Interviewer: We are looking at a nanobody against the septum site-determining protein MinC from Limosilactobacillus, in a sequence that may be only one domain of it. Residues are numbered sequentially along each chain.
The target sequence: MKLKDFLETDNFYTLTNSAKLLYLYLNAYKDKDNLVYCSKLIANMTSTTYKEFNELKDNNLIKFDEYSVPVEIVEGCN
The starting nanobody: QVQLQESGGGSVQPGGSLTLSCAASGYDFSLAPFGWFRQAPGKENEGVAAIGLNSSLTTYADSVKGRFTISRDNAKDTVYLRMNSLKPEDTAIYYCASFLYDIEEGGISTYWGQGTQVTVSS

Computed backbone of the complex, before any changes:
Amino acid sequence: MKLKDFLETDNFYTLTNSAKLLYLYLNAYKDKDNLVYCSKLIANMTSTTYKEFNELKDNNLIKFDEYSVPVEIVEGCN
Amino acid sequence: QVQLQESGGGSVQPGGSLTLSCAASGYDFSLAPFGWFRQAPGKENEGVAAIGLNSSLTTYADSVKGRFTISRDNAKDTVYLRMNSLKPEDTAIYYCASFLYDIEEGGISTYWGQGTQVTVSS
């Protein structure tokens, strides 16, 4: 899915601004399997916490467990 | 070929110190963030510390904050993990990982070292 089309999806459009920023950073750092191992570094870069990660998880955009890595992006965009 | 080689593991008593090193080769070291990860027997892989391209951009697991310090030396292509005040709970195999853009894959690829054992026991 192209980034432009994704930005207009209900799942993304209705996110808080912090969660939008977090998702875009996670998407940029994902590997070929949609996995992000450096997710804590990204949280630092975006000034986000478990609140934003849980928001993304509750919207089925990521799979997240605060005690382990990696974070998985459900579909991703390019 | 990208290679990561950990060293500096070993056995220490509680309260002891170790410094792990991760030597990287086969790519431009300065272009990738790095992380240290650990896996204890029967546990999932845990992110311990990570460092961005800017050496001031660091993060730590809550369980190691104030005790462990990650650093990088771009001139030596090496990432370090200084571990102080070691506890039995820190016993694990420690892995270095690099998060490098891979042209053939068209995205980030994670490259792992072979691991180095850290054992903390009385």
How does this starting design sit?

Designer: It covers a patch of helix and loop. In CDR2, the binder's Ala50, Leu57 and Thr59 rest on target Leu41; Leu57 also reaches target Met45, Thr59 touches target Lys40, and the backbone of Thr58 hydrogen-bonds to target Asn44. In CDR3, the binder's Phe99 lies against target Tyr37 and Cys38, Ile108 against target Tyr29, and Thr110 against target Tyr37. The framework helps too: Phe37 and Trp112 meet target Tyr37, while Phe37 and Asn45 meet target Val69. Binder Glu44 hydrogen-bonds to target Ser68 but has a like charge, target Asp65, nearby. The structures and the outcomes we discuss are all computed; nobody has measured any of this binding.

Interviewer: The first candidate is Gly52Tyr + Phe99Trp, in CDR2 and CDR3. What happens?

Designer: The pair is expected to reduce affinity, so the starting design remains the reference. Gly52 only grazes target Leu41, whereas Phe99 has real contacts with target Tyr37 and Cys38. Neither new side chain gets a reliable placement in the model. Both additions are bulky, and crowding may be the problem, but this candidate cannot say which mutation is responsible.

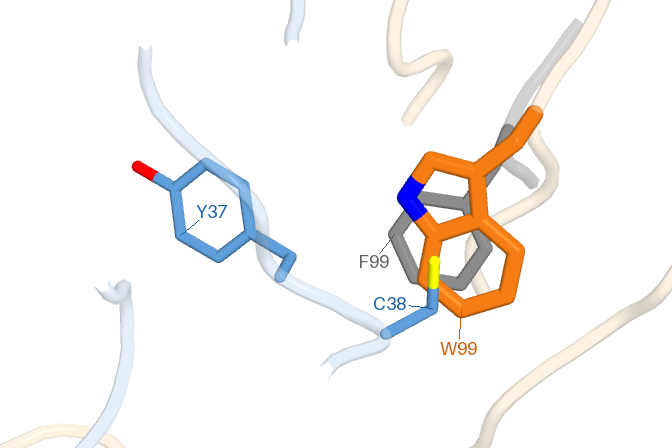
Close-up of Phe99Trp, with the old binder side chain in gray, the new one in orange, and target Tyr37 and Cys38 in blue. Only one of the repeated predictions is pictured each time, with dashes for its possible hydrogen bonds; the text follows the consensus of the predictions, so the two can differ.

Interviewer: Next is Thr59Ala in CDR2. Does trimming that side chain matter?

Designer: Yes, it is expected to enhance affinity, and it becomes the reference. Before and after, binder residue 59 touches target Lys40 and Leu41, so the contacts themselves don't explain the gain. One possibility is that a small, nonpolar side chain suits this spot better than one with a hydroxyl.

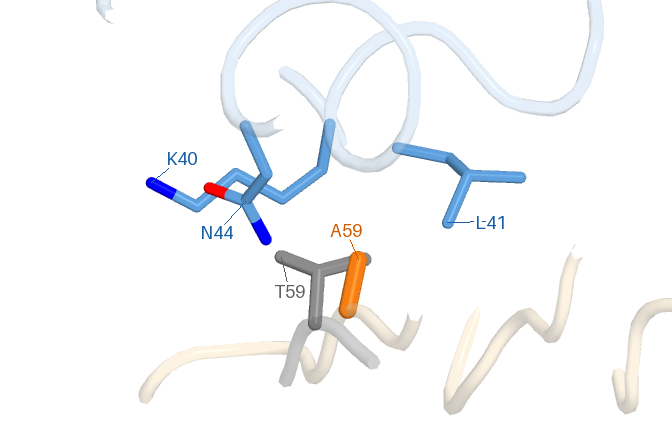
Close-up of Thr59Ala beside target Lys40, Leu41 and Asn44.

Interviewer: Ile51Phe puts an aromatic ring into CDR2. How does it fare?

Designer: Little change in affinity is expected, and the reference stays. Binder Ile51 has only a marginal contact with target Leu41, and Phe51 does no more. Elsewhere, binder Phe99 loses its contact with target Cys38. A larger side chain probably brings little where it gains no new contact.

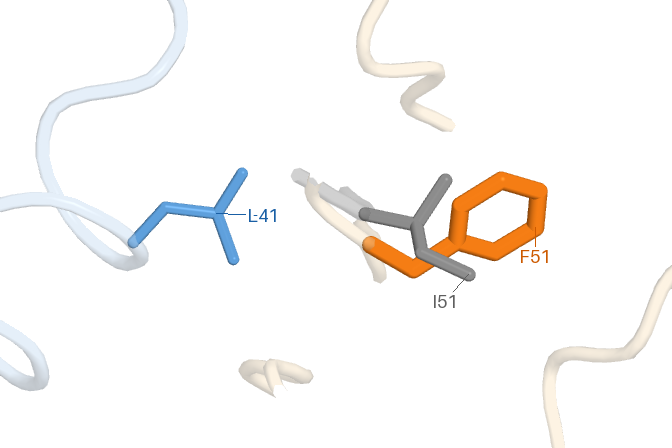
Close-up of Ile51Phe near target Leu41.

Interviewer: Now Phe99Tyr, alone in CDR3. It adds just one hydroxyl to the ring.

Designer: That mutation is expected to reduce affinity greatly, and it is not kept. Phe99 rests on target Tyr37 and Cys38, but Tyr99 has no dependable position in the model. The added polar group may be poorly tolerated in this contact. Here the mutation stands alone, so the predicted loss belongs to position 99.

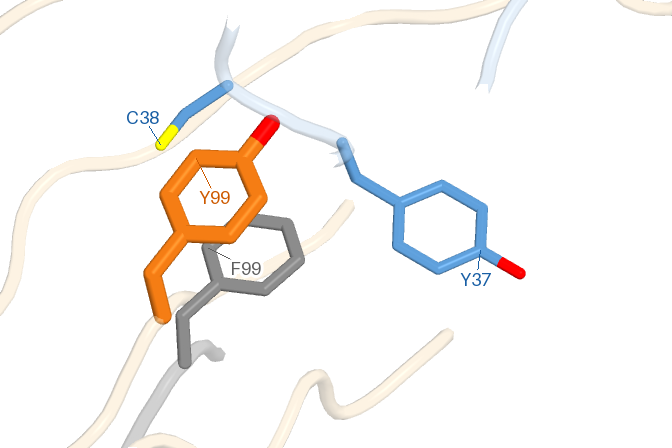
Close-up of Phe99Tyr at target Tyr37 and Cys38.

Interviewer: Ala50Leu offers CDR2 more greasy surface. Does the target take it?

Designer: Not according to the prediction: it is expected to reduce affinity, leaving the reference unchanged. Ala50 touches target Cys38 and Leu41; Leu50 keeps both and adds target Lys40. More contact, then, does not bring a better outcome. The extra bulk may cost more than it returns.

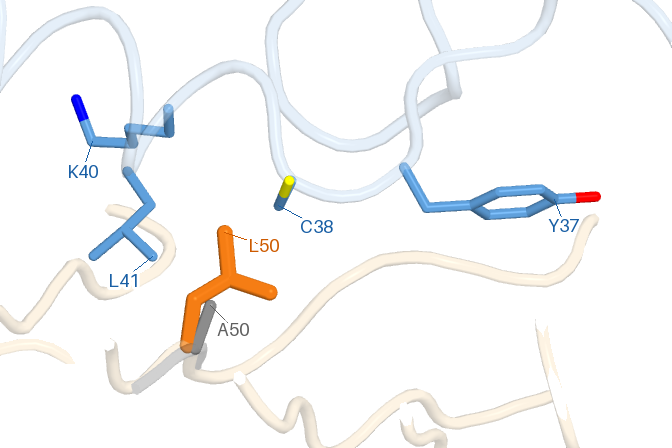
Close-up of Ala50Leu with target Tyr37, Cys38, Lys40 and Leu41.

Interviewer: At the same position, Ala50Asp brings a negative charge instead. What does that do?

Designer: It is expected to enhance affinity, and this candidate is the new reference. Asp50 keeps the contacts with target Cys38 and Leu41, and its side chain gains hydrogen bonds to the backbone of target Lys40 and Leu41. Binder Thr110 also gains a hydrogen bond to target Asp31. A compact, polar side chain that can pair with exposed backbone is a plausible reason for the improvement.

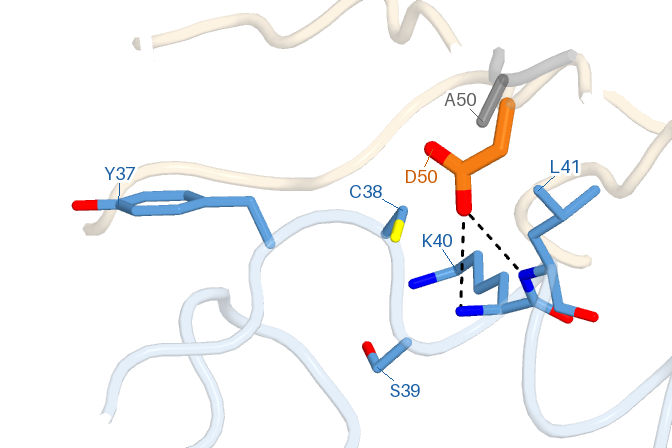
Close-up of Ala50Asp with target Tyr37, Cys38, Ser39, Lys40 and Leu41.

Interviewer: Leu57Ile keeps CDR2 nonpolar and changes only the side chain's shape. Is that neutral?

Designer: No, it is expected to reduce affinity, so Leu57 stays in the reference. Both versions touch target Leu41 and Met45. The recorded difference lies elsewhere, where binder Thr110 loses its hydrogen bond to target Asp31. Perhaps the branching of leucine fits better here, though the local contacts do not show why.

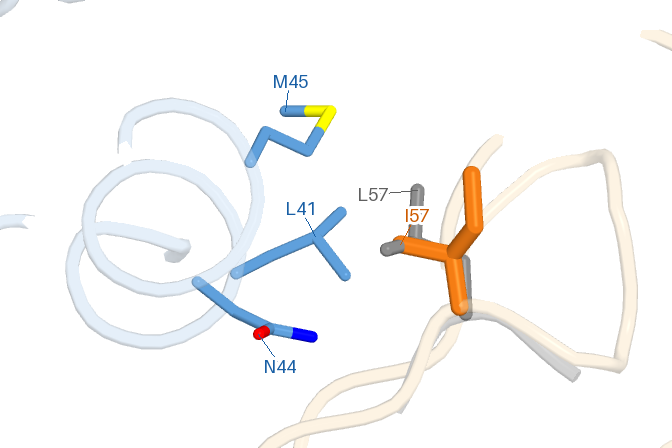
Close-up of Leu57Ile with target Leu41, Asn44 and Met45.

Interviewer: The next candidate combines Ala59Thr, which restores the original CDR2 residue, with Ile108Tyr in CDR3.

Designer: Together they are expected to reduce affinity greatly, and the reference holds. Ala59 touches target Lys40. Ile108 meets target Tyr29 and Asp31, with a backbone-to-backbone hydrogen bond to target Lys32. In the candidate, neither Thr59 nor Tyr108 is placed with any certainty. Restoring Thr59 undoes a mutation that was predicted to help, but how much of the loss comes from Tyr108 remains unresolved.

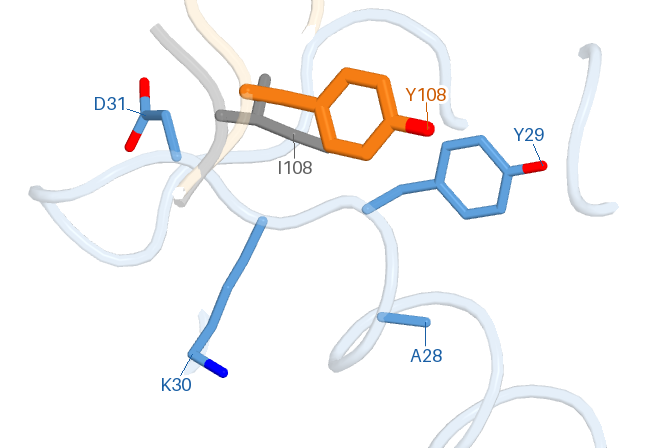
Close-up of Ile108Tyr with target Ala28, Tyr29, Lys30 and Asp31.

Interviewer: Gly107Phe, also in CDR3, replaces the smallest residue with a large aromatic one. What changes?

Designer: The contacts change, but affinity is expected to stay about the same, and the reference is retained. Gly107 has no lasting target contact, while Phe107 reaches target Asp31 and Lys32. Next to it, binder Ile108 swaps its backbone hydrogen bond from target Lys32 to Lys30 and loses contact with target Asp31. Binder Thr110 loses its hydrogen bond to that aspartate. The gains and losses may roughly cancel.

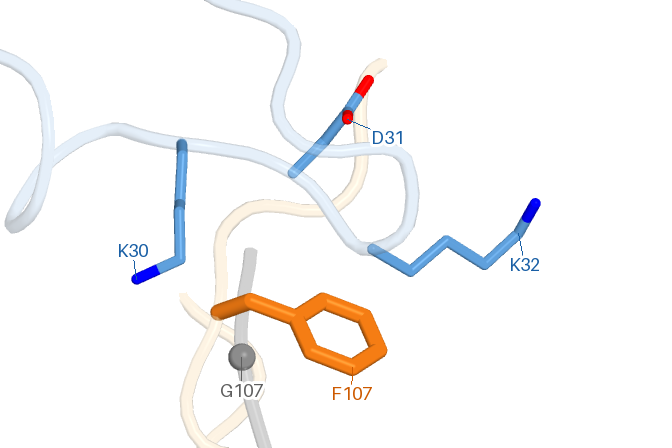
Close-up of Gly107Phe with target Lys30, Asp31 and Lys32.

Interviewer: Asp50Arg + Leu57Ile reverses the charge at one CDR2 position and reshapes another. How does the pair do?

Designer: It is expected to reduce affinity greatly, and the reference does not move. Asp50 gives up its hydrogen bonds to the backbone of target Lys40 and Leu41, and neither Arg50 nor Ile57 settles into a trustworthy position. Leu57Ile alone is already predicted to be harmful. A positive charge near target Lys40 may add to the trouble, but Arg50 is not tested by itself.

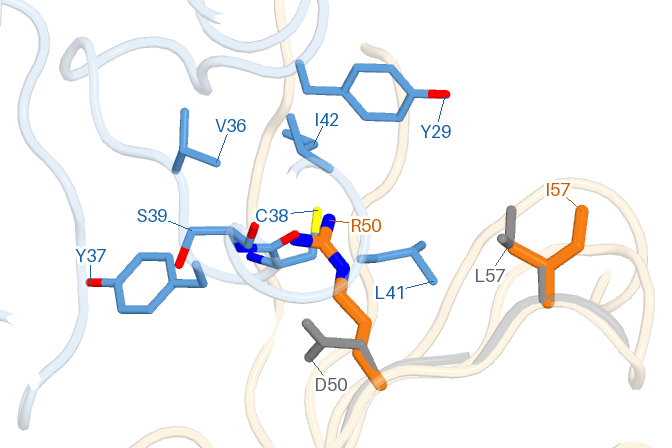
Asp50Arg + Leu57Ile laid onto the earlier design's pose, with target Tyr37, Cys38, Ser39 and Leu41 among the residues drawn.

Interviewer: Pro33Ile in CDR1 now joins Gly107Phe in CDR3. Does the combination behave differently?

Designer: It does: the pair is expected to enhance affinity and becomes the reference. Pro33 has no steady target contact, whereas Ile33 lies against target Tyr29 and Leu41. Phe107 makes the same contacts as before, with the same shifts at binder Ile108 and Thr110. Since Gly107Phe alone changes little, the gain points towards Ile33, whose nonpolar side chain suits those neighbors, or towards the two working together.

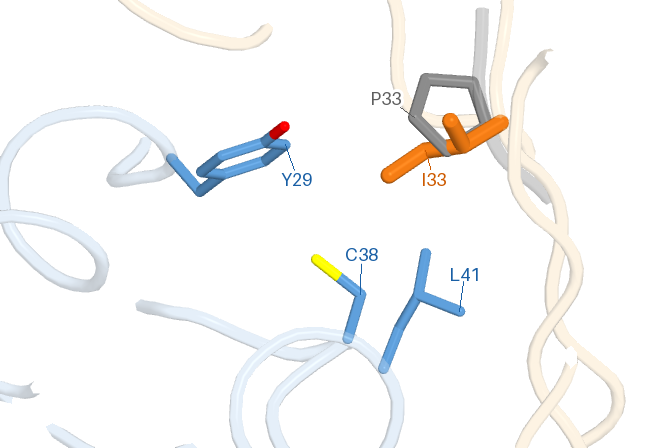
Close-up of Pro33Ile with target Tyr29, Cys38 and Leu41.

Interviewer: Thr58Phe + Thr110Tyr puts aromatic rings into CDR2 and CDR3. Any benefit?

Designer: No, the pair is expected to reduce affinity, and the reference survives. Phe58 keeps the backbone hydrogen bond to target Asn44. Thr110 has only slight contact with target Asp31 and Tyr37; Tyr110 touches both more fully, and its side chain hydrogen-bonds to the backbone of target Tyr37. These contacts do not explain the loss, and the two mutations cannot be separated.

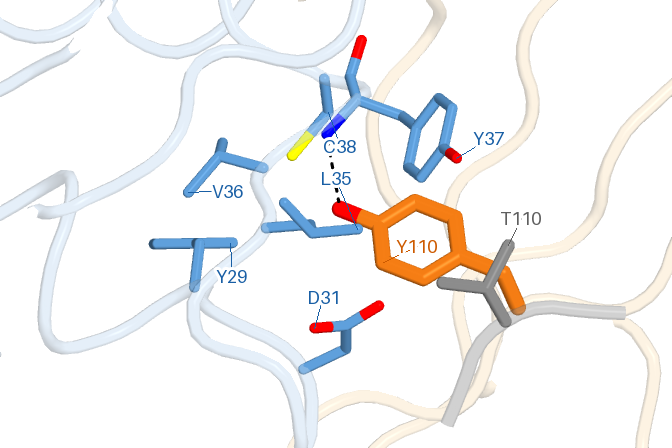
Close-up of Thr110Tyr with target Tyr29, Asp31, Leu35, Val36, Tyr37 and Cys38.

Interviewer: Back to CDR2 with Asp50Phe. Can an aromatic ring replace the acid?

Designer: It is expected to reduce affinity, so Asp50 stays in the reference. Phe50 touches target Cys38, Lys40 and Leu41, but it cannot make the side-chain hydrogen bonds to the backbone of Lys40 and Leu41. Binder Ala61 also loses its contact with target Lys40. The lost polar pairing probably outweighs the added surface.

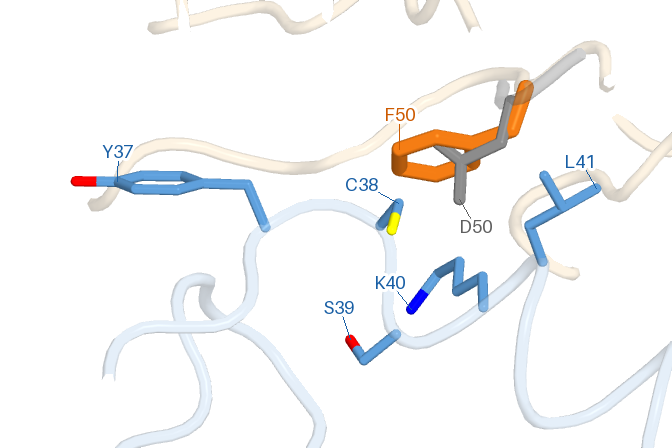
Close-up of Asp50Phe with target Tyr37, Cys38, Ser39, Lys40 and Leu41.

Interviewer: Phe107Gln makes the tip of CDR3 polar. Does the ring matter?

Designer: Apparently not much: affinity is expected to be about the same, and the reference keeps Phe107. The phenylalanine touches target Asp31 and Lys32; Gln107 keeps only Lys32. Binder Ile108 gains contact with target Asp31 and Thr110 with target Tyr37, while the backbone hydrogen bond from Ile108 to target Lys30 disappears. Again, the exchanges may balance.

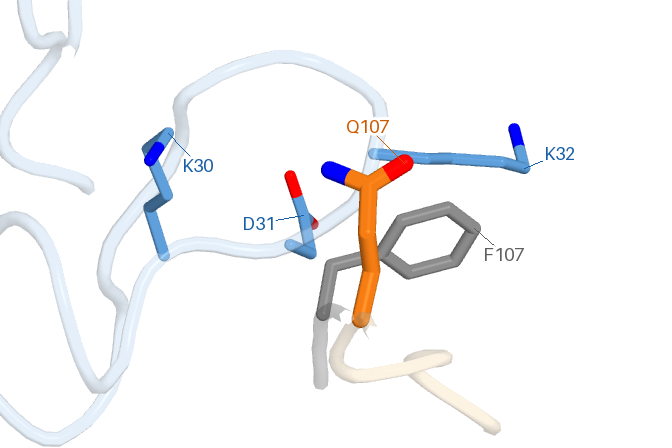
Close-up of Phe107Gln with target Lys30, Asp31 and Lys32.

Interviewer: Phe34Val shrinks a CDR1 side chain. What is the effect?

Designer: Almost none is expected on affinity, and the reference is unchanged. Neither Phe34 nor Val34 has a steady target contact. Asp50 does lose its hydrogen bond to the backbone of target Lys40, without a clear predicted penalty. The limited effect fits a residue away from the direct interface.

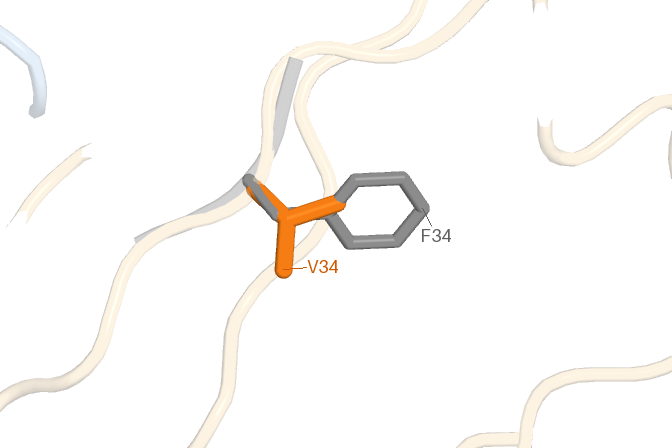
Close-up of Phe34Val, with no target residue close enough to be drawn.

Interviewer: And Asp50Trp, which is large but can still hydrogen-bond?

Designer: It is expected to reduce affinity, so the reference stands. Trp50 touches target Cys38, Lys40 and Leu41, and its side chain hydrogen-bonds to the backbone of target Tyr37. The bonds Asp50 makes to Lys40 and Leu41 are gone. So are the contacts of binder Glu44 with target Ser68, Asn45 with Val69, and Ala61 with Lys40. The bulk of tryptophan may disturb the surrounding fit.

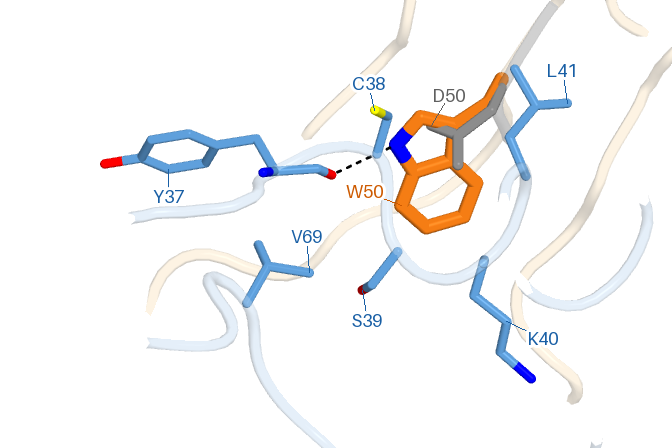
Close-up of Asp50Trp with target Tyr37, Cys38, Ser39, Lys40, Leu41 and Val69.

Interviewer: Which design is the overall best, then?

Designer: The reference carrying Pro33Ile, Ala50Asp, Thr59Ala and Gly107Phe. It is predicted to be far better than the start, with a confidently modelled interface.
The final sequence: QVQLQESGGGSVQPGGSLTLSCAASGYDFSLAIFGWFRQAPGKENEGVADIGLNSSLTAYADSVKGRFTISRDNAKDTVYLRMNSLKPEDTAIYYCASFLYDIEEGFISTYWGQGTQVTVSS

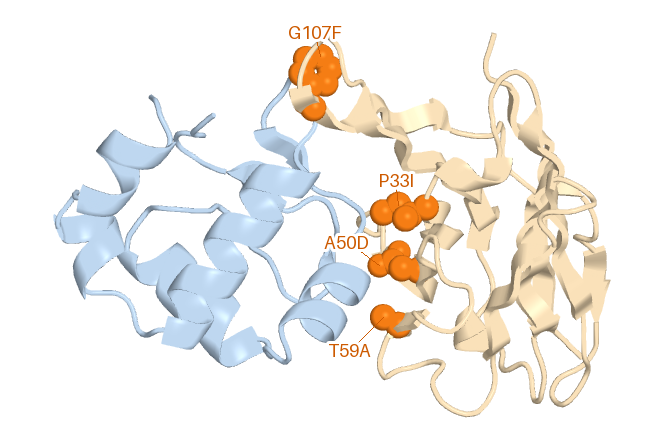
The whole final complex, with the target in pale blue, the binder in pale orange, and the side chains that differ from the start as orange spheres.

Interviewer: What does this target want from a binder?

Designer: The predictions favor a compact acid at binder position 50, where it can reach the backbone of target Lys40 and Leu41. Leucine, phenylalanine and tryptophan all do worse there, so avoid trading that fit for bulk; arginine looks unpromising, though it is tested only alongside Leu57Ile. Keep leucine at 57, facing target Leu41 and Met45, and small alanine at 59.

At 99, keep phenylalanine against target Tyr37 and Cys38: tyrosine is predicted to be much worse, and tryptophan appears only in a losing pair. A nonpolar residue at 33 looks useful beside target Tyr29 and Leu41, although its gain comes together with Phe107. Position 107 itself is tolerant, with glycine, phenylalanine and glutamine differing little in context.

Ile108 is worth keeping for its contact with target Tyr29, while the case against tyrosine there is confounded by Ala59Thr. Be cautious about aromatic rings at 58 and 110, which are tested only together. The framework contacts of Phe37, Glu44, Asn45 and Trp112 also support the modelled interface, but no mutation tests them. Above all, extra contact is not enough: the predictions favor side chains that fit and pair well over those that are merely larger.